# Fitting a minibinder to a Mur ligase domain

An exposed strand edge poses a double chemical problem: its backbone needs hydrogen-bond partners, while the greasy side chains around it need cover. The target here, a Mur ligase domain-containing protein from Buchnera aphidicola, offers such an edge among helices and polar loops.

Target sequence, possibly a single domain: MNTINIKTHNFFKKKSFNNIHFIGIGGSGMNGIALILLQLGYKISGSDILKTEITKKLIKLGAIVYFNHSKKNIKNIDLIVISSSISLNNEEIIEGKKKKFLYY

Starting 75-residue minibinder: HLYPPGEEPPLIVIADGAALEREFGTEEATIAELARRYREALRDAGRDVDAVPDEEIENFARFMYEAYLAAKALQ

Predicted structure:
């Protein structure tokens, strides 16, 4: 039985960041973090072009994983976490930034 | 720039834990860089960074670092 002890967890979860999207979610520097946050009860989604055993595990544990990079993947997201290898021209990054113009 | 409730732009953070650890090498340097990236994300999202308490910025950075450490321990 694994016990996850992150001292700032309650502050982080209650303050702002319930829906977290990972661009490149299957990557070596990303997948473990996503798994930890899933186990702490965050709502996790992500994108990656590769279908691997890691992405299957994330899906089984409740993550929503898209195997493309599409602006449609960015809906109701509080925080986007991206790998340093992801291009700033990525559709999901552009869409995240565009939502600042959605106002009635 | 006004947003409907619940439709504020997301914060966008580059936070590849393994790359950060390799690049900076110490806990304190990595936490400092995560804090800097969080401030950058706040600015990019149009938030007033100076109005954000330093404690919130540090808590974000430590949370991400500790999540990375917990993930590493499971490998």
């Amino acid at each position: 039985m694994n016990t996850i002890n992150i001292k700032t967890h309650n502050f982080f979860k209650k303050k702002s960041f319930n829906n977290i999207h990972f661009i490149g979610i299957g990557g070596s520097g990303m997948n473990g973090i996503a798994l930890i946050l899933l186990q702490l009860g965050y709502k996790i989604s992500g994108s990656d072009i590769l279908k691997t055993e890691i992405t299957k595990k994330l899906i089984k544990l409740g993550a929503i994983v898209y195997f493309n990079h599409s602006k449609k993947n960015i809906k109701n997201i509080d925080l986007i976490v991206i790998s340093s290898s992801i291009s700033l021209n990525n559709e999901e990054i552009i869409e995240g930034k565009k939502k600042k113009f959605l106002y009635y | 720039h006004l947003y409907p409730p619940g439709e504020e732009p997301p914060l966008i953070v580059i936070a590849d834990g393994a790359a950060l650890e390799r690049e900076f090498g110490t806990e304190e340097a990595t936490i400092a860089e995560l804090a800097r990236r969080y401030r950058e994300a706040l600015r990019d999202a149009g938030r007033d960074v100076d109005a954000v308490p330093d404690e919130e910025i540090e808590n974000f950075a430590r949370f991400m670092y500790e999540a990375y450490l917990a993930a590493k321990a499971l490998q």

The binder pairs its strand with target residues D78 to I82 and lays its third helix against the target's helices. Every structure and binding outcome here is computed, not measured. Residues belong to the binder unless marked as the target's.

## 1. P9W/A67F

How should P9W/A67F bind relative to the starting design?

Result: Likely far worse. A67 only grazes target I6, I33 and I36, and P9 rests on target K100. A phenylalanine may overcrowd the helix interface, but no reliable pose emerges to show which substitution hurts.

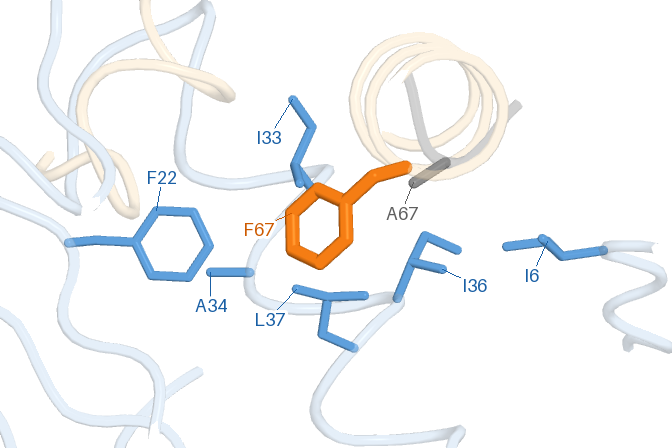
A67F overlaid on the earlier pose near target I6, I33 and I36, with the old side chain gray, the new one orange and target residues blue. The close-ups each come from a single predicted structure, whose polar contacts are dashed; the text counts only contacts that most of the models share.

## 2. P9D/I12L/F60T

What effect does P9D/I12L/F60T have on binding?

Result: Unfavourable, in the prediction. I12 contacts target I80, I82, G96 and K97, whereas leucine keeps only I80. T60 loses target L79, D9 loosens from target K100, and the pose shifts. Thinner hydrophobic packing is a plausible cause.

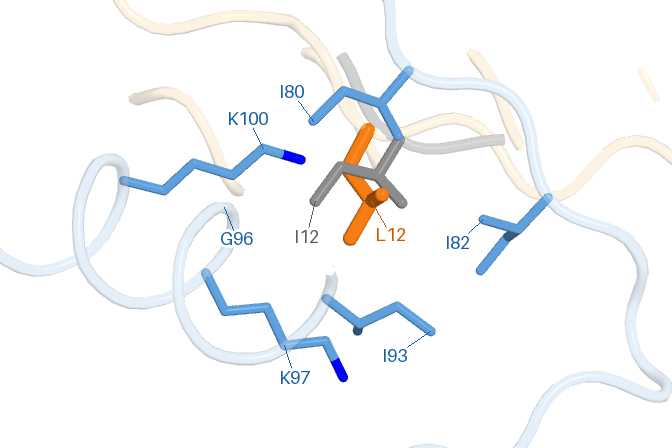
I12L beside target I80, I82, G96 and K97.

## 3. E7R/F60D

What is the expected outcome of E7R/F60D?

Result: Probably greatly diminished binding, with no dependable pose. E7 is peripheral, but F60 sits against target F12 and L79, where burying a charged aspartate would likely be costly.

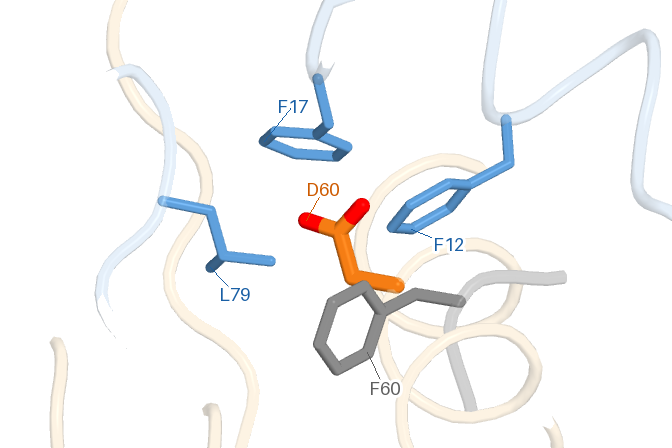
F60D overlaid on the earlier pose, with target F12, F17 and L79.

## 4. E56V/N59L

Is E56V/N59L enhancing, neutral or detrimental?

Result: Strongly detrimental to predicted affinity. Both third-helix positions still touch target F11, but V56 loses target K15 and L59 loses target T8. This rim may prefer side chains with polar tips.

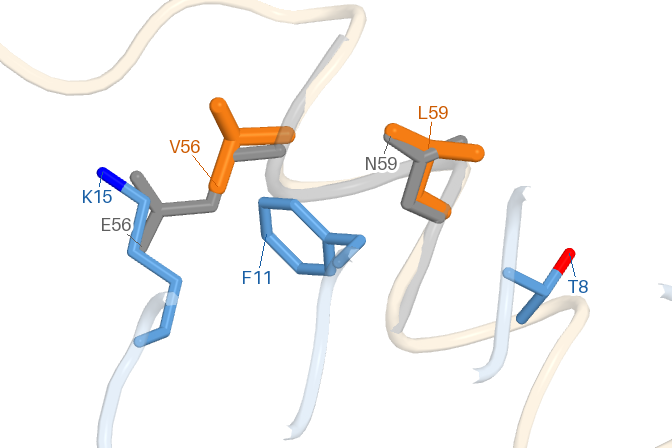
E56V/N59L with target T8, F11 and K15.

## 5. P10A/F60H

Is P10A/F60H worth making?

Result: Probably not; binding is predicted to fall sharply, and the pose is uncertain. Just before the strand, P10 nestles against target I77, D78, I80 and G96. Alanine offers less surface there, while histidine is a more polar ring than F60, so both could weaken packing.

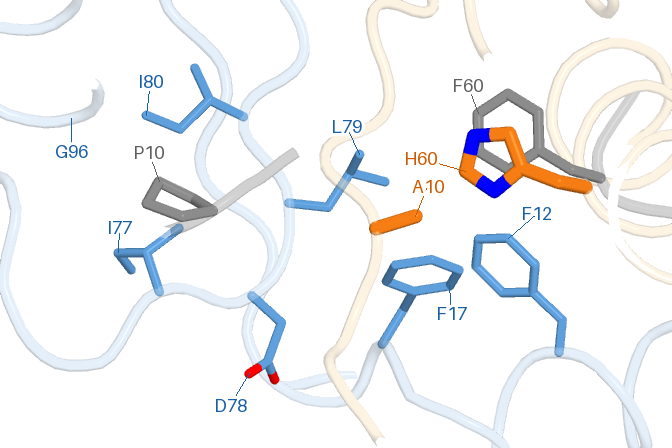
P10A/F60H overlaid on the earlier pose, with target F12, I77, L79 and I80.

## 6. L2S/Y3R

How should L2S/Y3R compare with the running best?

Result: Likely comparable, so the starting design stays. Y3 gives up packing and a backbone hydrogen bond at target K100, and neither new residue makes a lasting contact. These terminal interactions look dispensable, though P10 newly touches target K99 and may compensate.

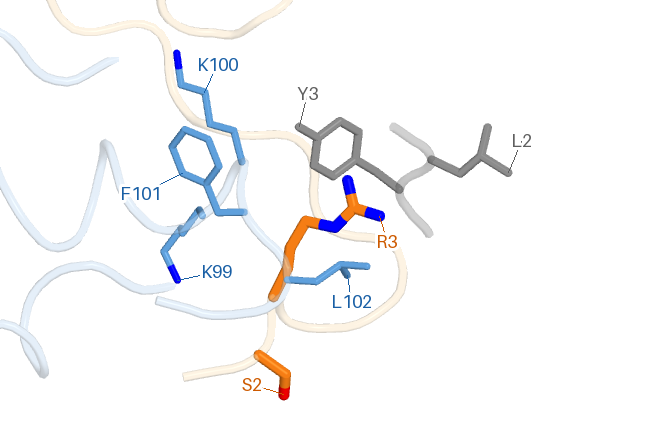
L2S/Y3R near target K99 to L102, with the old binder overlaid on the new pose.

## 7. V13I/N59K

How does V13I/N59K affect binding?

Result: Favourably; predicted binding improves, and this becomes the running best. I13 keeps the strand's backbone hydrogen bonds to target I80 and I82, and its extra carbon reaches target V81. K59 retains target F11 but loses target T8. The added packing may explain the gain, although neither substitution is tested alone.

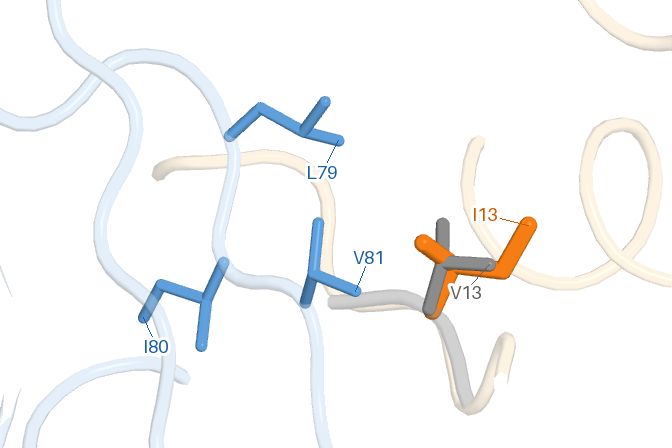
V13I against target L79, I80 and V81.

## 8. Y38N/R62M

What should we expect from Y38N/R62M?

Result: Probably diminished binding. Y38, on the second helix, covers target F17, a contact the shorter asparagine cannot hold. Position 62 skims target T8 either way. I12 and F60 also lose packing, and new hydrogen bonds elsewhere apparently fail to compensate.

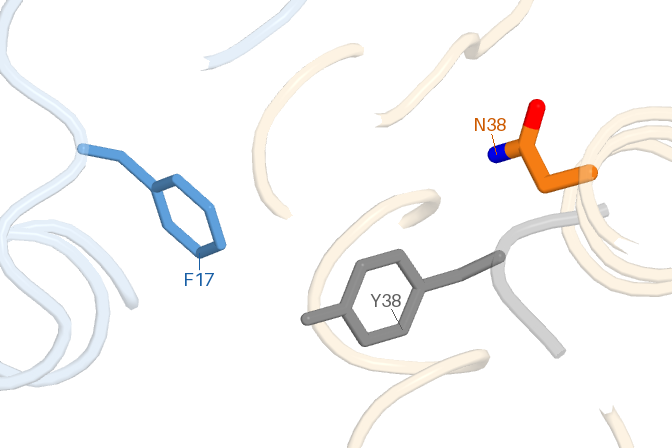
Y38N beside target F17.

## 9. H1M/I13L

Does H1M/I13L raise, preserve or lower affinity?

Result: It lowers computed affinity. L13 preserves the strand pairing, but both it and M64 lose target V81. Position 1 moves from target F101 to Y104. Leucine branches farther from the backbone than isoleucine, which may suit this strand less well.

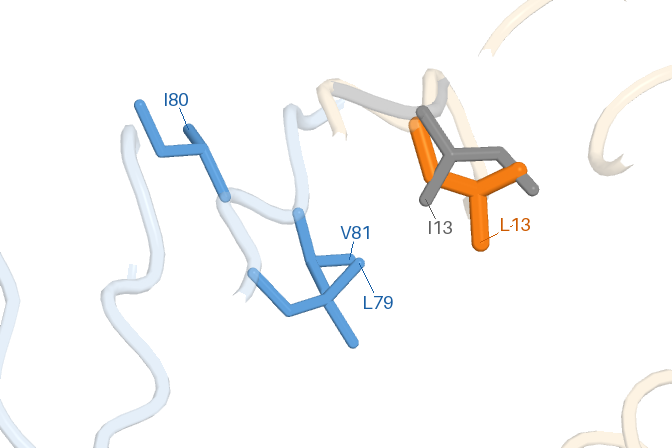
I13L with target L79, I80 and V81.

## 10. Y3W/D16S/E56V

Would Y3W/D16S/E56V pay off?

Result: Probably not; a large loss is predicted, without a trustworthy pose. In the running best, Y3 lies against target K99 to F101, D16 hydrogen-bonds to target S84, and E56 forms a salt bridge with target K15. Valine cannot make that bridge, and its presence in a second steep decline makes it a suspect.

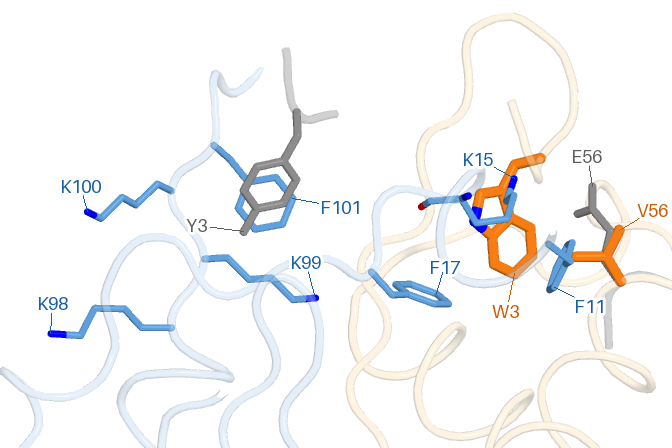
Y3W/E56V overlaid on the earlier pose, with target F11, K15, K100 and F101.

## 11. I13L/L74Y

Where should I13L/L74Y stand against the running best?

Result: Binding is likely impaired. Position 74 touches target I36 as either residue, while L13 and M64 again lose target V81. Seeing the same loss with a different companion strengthens the case against leucine at 13.

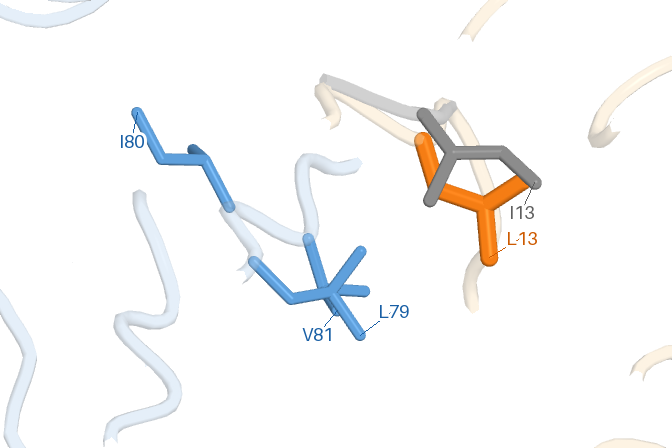
I13L alongside target L79 to V81.

## 12. L11W/E66Q/A71L

What does L11W/E66Q/A71L do to binding?

Result: Predicted binding suffers badly, and no clear pose remains. Beforehand, L11 meets target F17, E66 bonds to the backbone of target N5, and A71 sits against target G32. Alanine facing glycine lets helices approach closely, so leucine may clash, as may tryptophan on the strand.

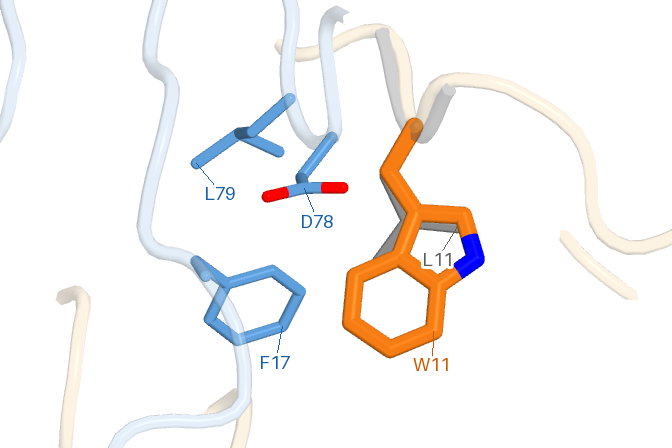
L11W near target F17, D78 and L79.

## 13. L11Q/D16S/A19G

What outcome is expected for L11Q/D16S/A19G?

Result: Probably much weaker binding. Glutamine would put a polar group beside target F17, serine might lose D16's bond to target S84, and glycine could loosen the first helix. Without a reliable pose, these remain guesses.

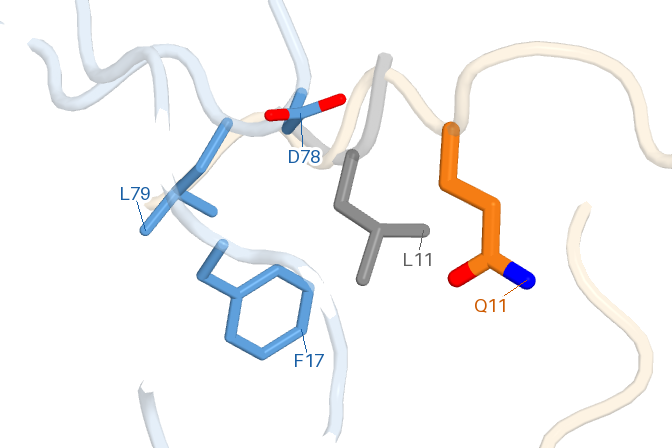
L11Q overlaid on the earlier pose, with target F17, D78 and L79.

## 14. I14D/A18E

Is I14D/A18E enhancing, neutral or detrimental?

Result: Enhancing, as modelled, and both substitutions carry forward. At the strand's end, D14 adds a hydrogen bond to target S84, which isoleucine only touched. E18 bonds to target S28 where alanine had no stable contact, and G17 pairs its backbone with target G29. Carboxylates accept hydrogen bonds well, which plausibly suits these serine-bearing loops.

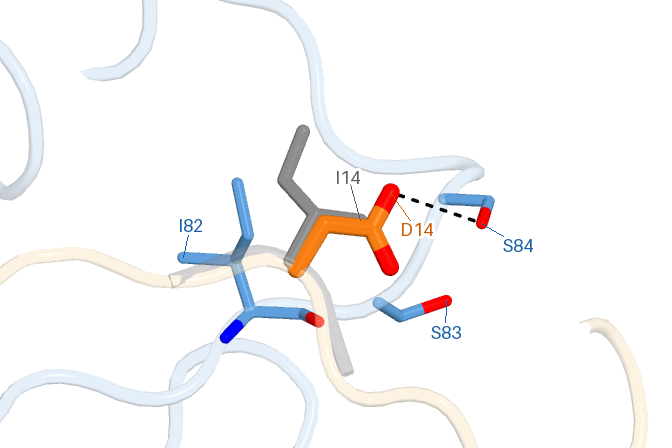
I14D beside target I82, S83 and S84.

## 15. L2E/D14Y/D16Y

Is L2E/D14Y/D16Y a worthwhile change?

Result: Probably not; binding is expected to fall. Y14 reaches target L88, I93 and K97, Y16 reaches target I33 and V81, and position 2 stays marginal. However, the aspartates' bonds to target S83 and S84 disappear, along with G17's backbone bond and I13's packing. The new contacts seem worth less than those they displace.

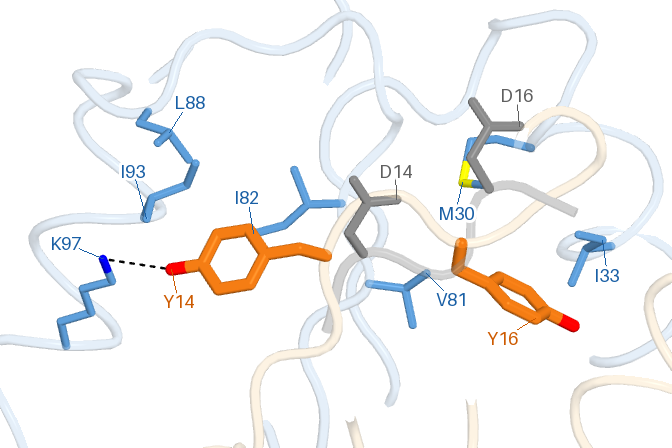
D14Y/D16Y among target I33, V81, I82, L88, I93 and K97.

## 16. P10L/D14N

How should P10L/D14N bind relative to the running best?

Result: Likely worse. L10 adds target L79 to proline's contacts, and N14 still bonds to target S84. Yet L11 loses its backbone bond to target D78, and Y38 leaves target F17. Proline may help align the strand, though the lost charge at 14 could also matter.

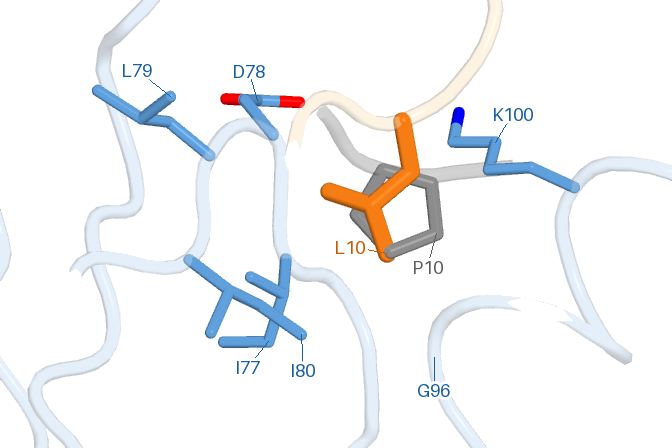
P10L with target I77 to I80 and G96.

## 17. P5K/A19E/A70E

What effect does P5K/A19E/A70E have on binding?

Result: Favourable; predicted binding improves, giving a new running best. Where A19 merely brushed target S84, E19 hydrogen-bonds to its side chain and backbone. E70 keeps target I36 and extends to target N2 and I4. K5, like proline, makes no lasting contact, so the glutamates are the likelier contributors.

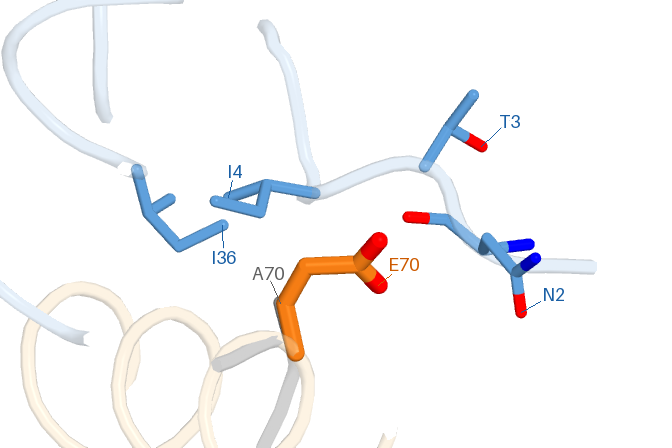
A70E near target N2, I4 and I36.

## 18. L11W/E70N

What is the likely outcome of L11W/E70N?

Result: Probably greatly diminished binding. W11 keeps the strand bonds and touches target F17 and L79, but Y38 loses target F17, perhaps crowded out. N70 trades target N2 for N5. These modest contact changes do not fully explain so large a drop.

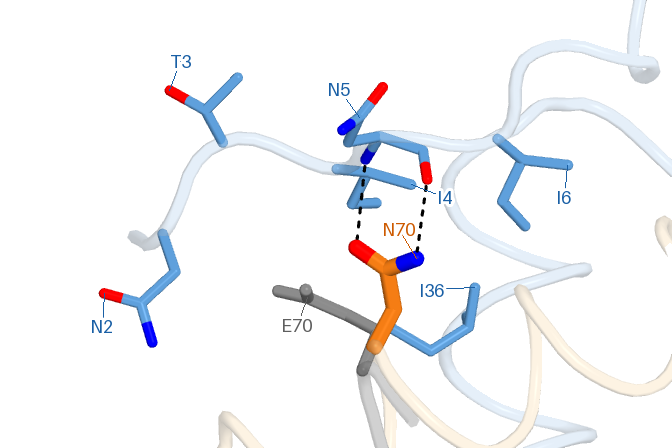
E70N with target N2, I4, N5 and I36.

## 19. Y3I/E70V

Does Y3I/E70V raise, preserve or lower affinity?

Result: It roughly preserves predicted affinity, and the running best stays. I3 lets go of target K100, again suggesting that Y3 is optional. V70 keeps target I4 and I36 and swaps target N2 for I6, so packing may matter more than charge here.

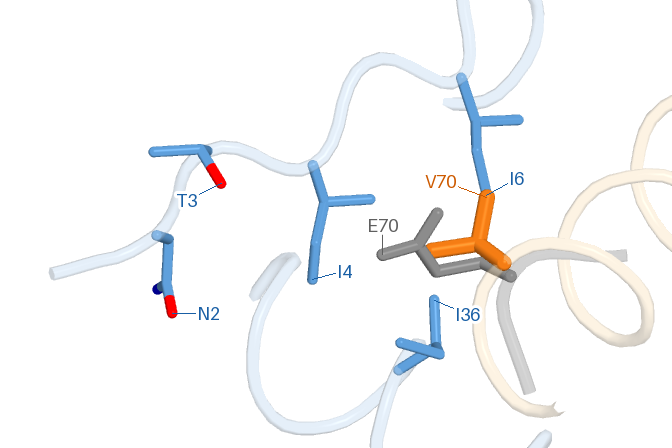
E70V among target N2, I4, I6 and I36.

## The overall best design

The best design is variant 17, which carries P5K/V13I/I14D/A18E/A19E/N59K/A70E. It is predicted to bind far better than the start, with a confidently modelled interface.

Final sequence: HLYPKGEEPPLIIDADGEELEREFGTEEATIAELARRYREALRDAGRDVDAVPDEEIEKFARFMYEAYLEAKALQ

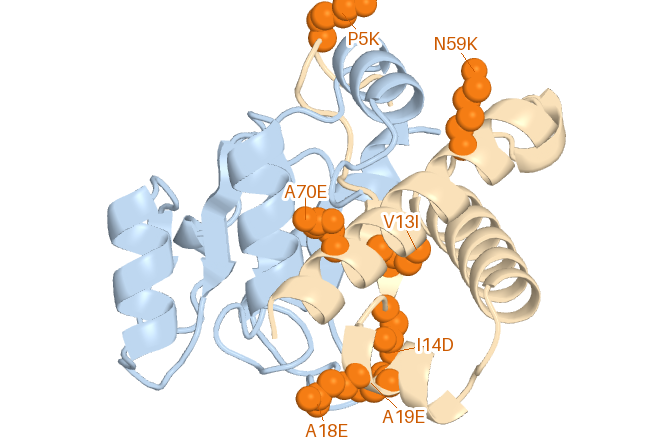
The final complex, with the target pale blue, the binder pale orange and side chains that differ from the start as orange spheres.

## What this target wants

Because substitutions come in groups, each positional preference is an inference. The predictions favor a strand in which positions 11, 13 and 15 pair with the backbone of target D78, I80 and I82, with proline at 10, leucine at 11 and isoleucines at 12 and 13. The reason for preferring I13 is tentative, since its contact with target V81 is not evident in the final model.

Beside the strand, they favor aromatic Y38 and F60 over target F12, F17 and L79. F63 also packs there, on target F12 and L37, but is never varied. The rim suits long, charged E56 and K59 near target F11 and K15, while position 70 appears to accept glutamate or valine. At the target's S28 and S83–S84 loops, the predictions favor acidic residues at 14, 16, 18 and 19.

They disfavor variants that put polar residues at 38 or 60, leucine at 12 or 13, valine at 56, or extra bulk at 11, 67 or 71. Overall, predicted binding is best when the hydrophobic centre stays snug and hydrogen-bond acceptors reach the polar loops around it.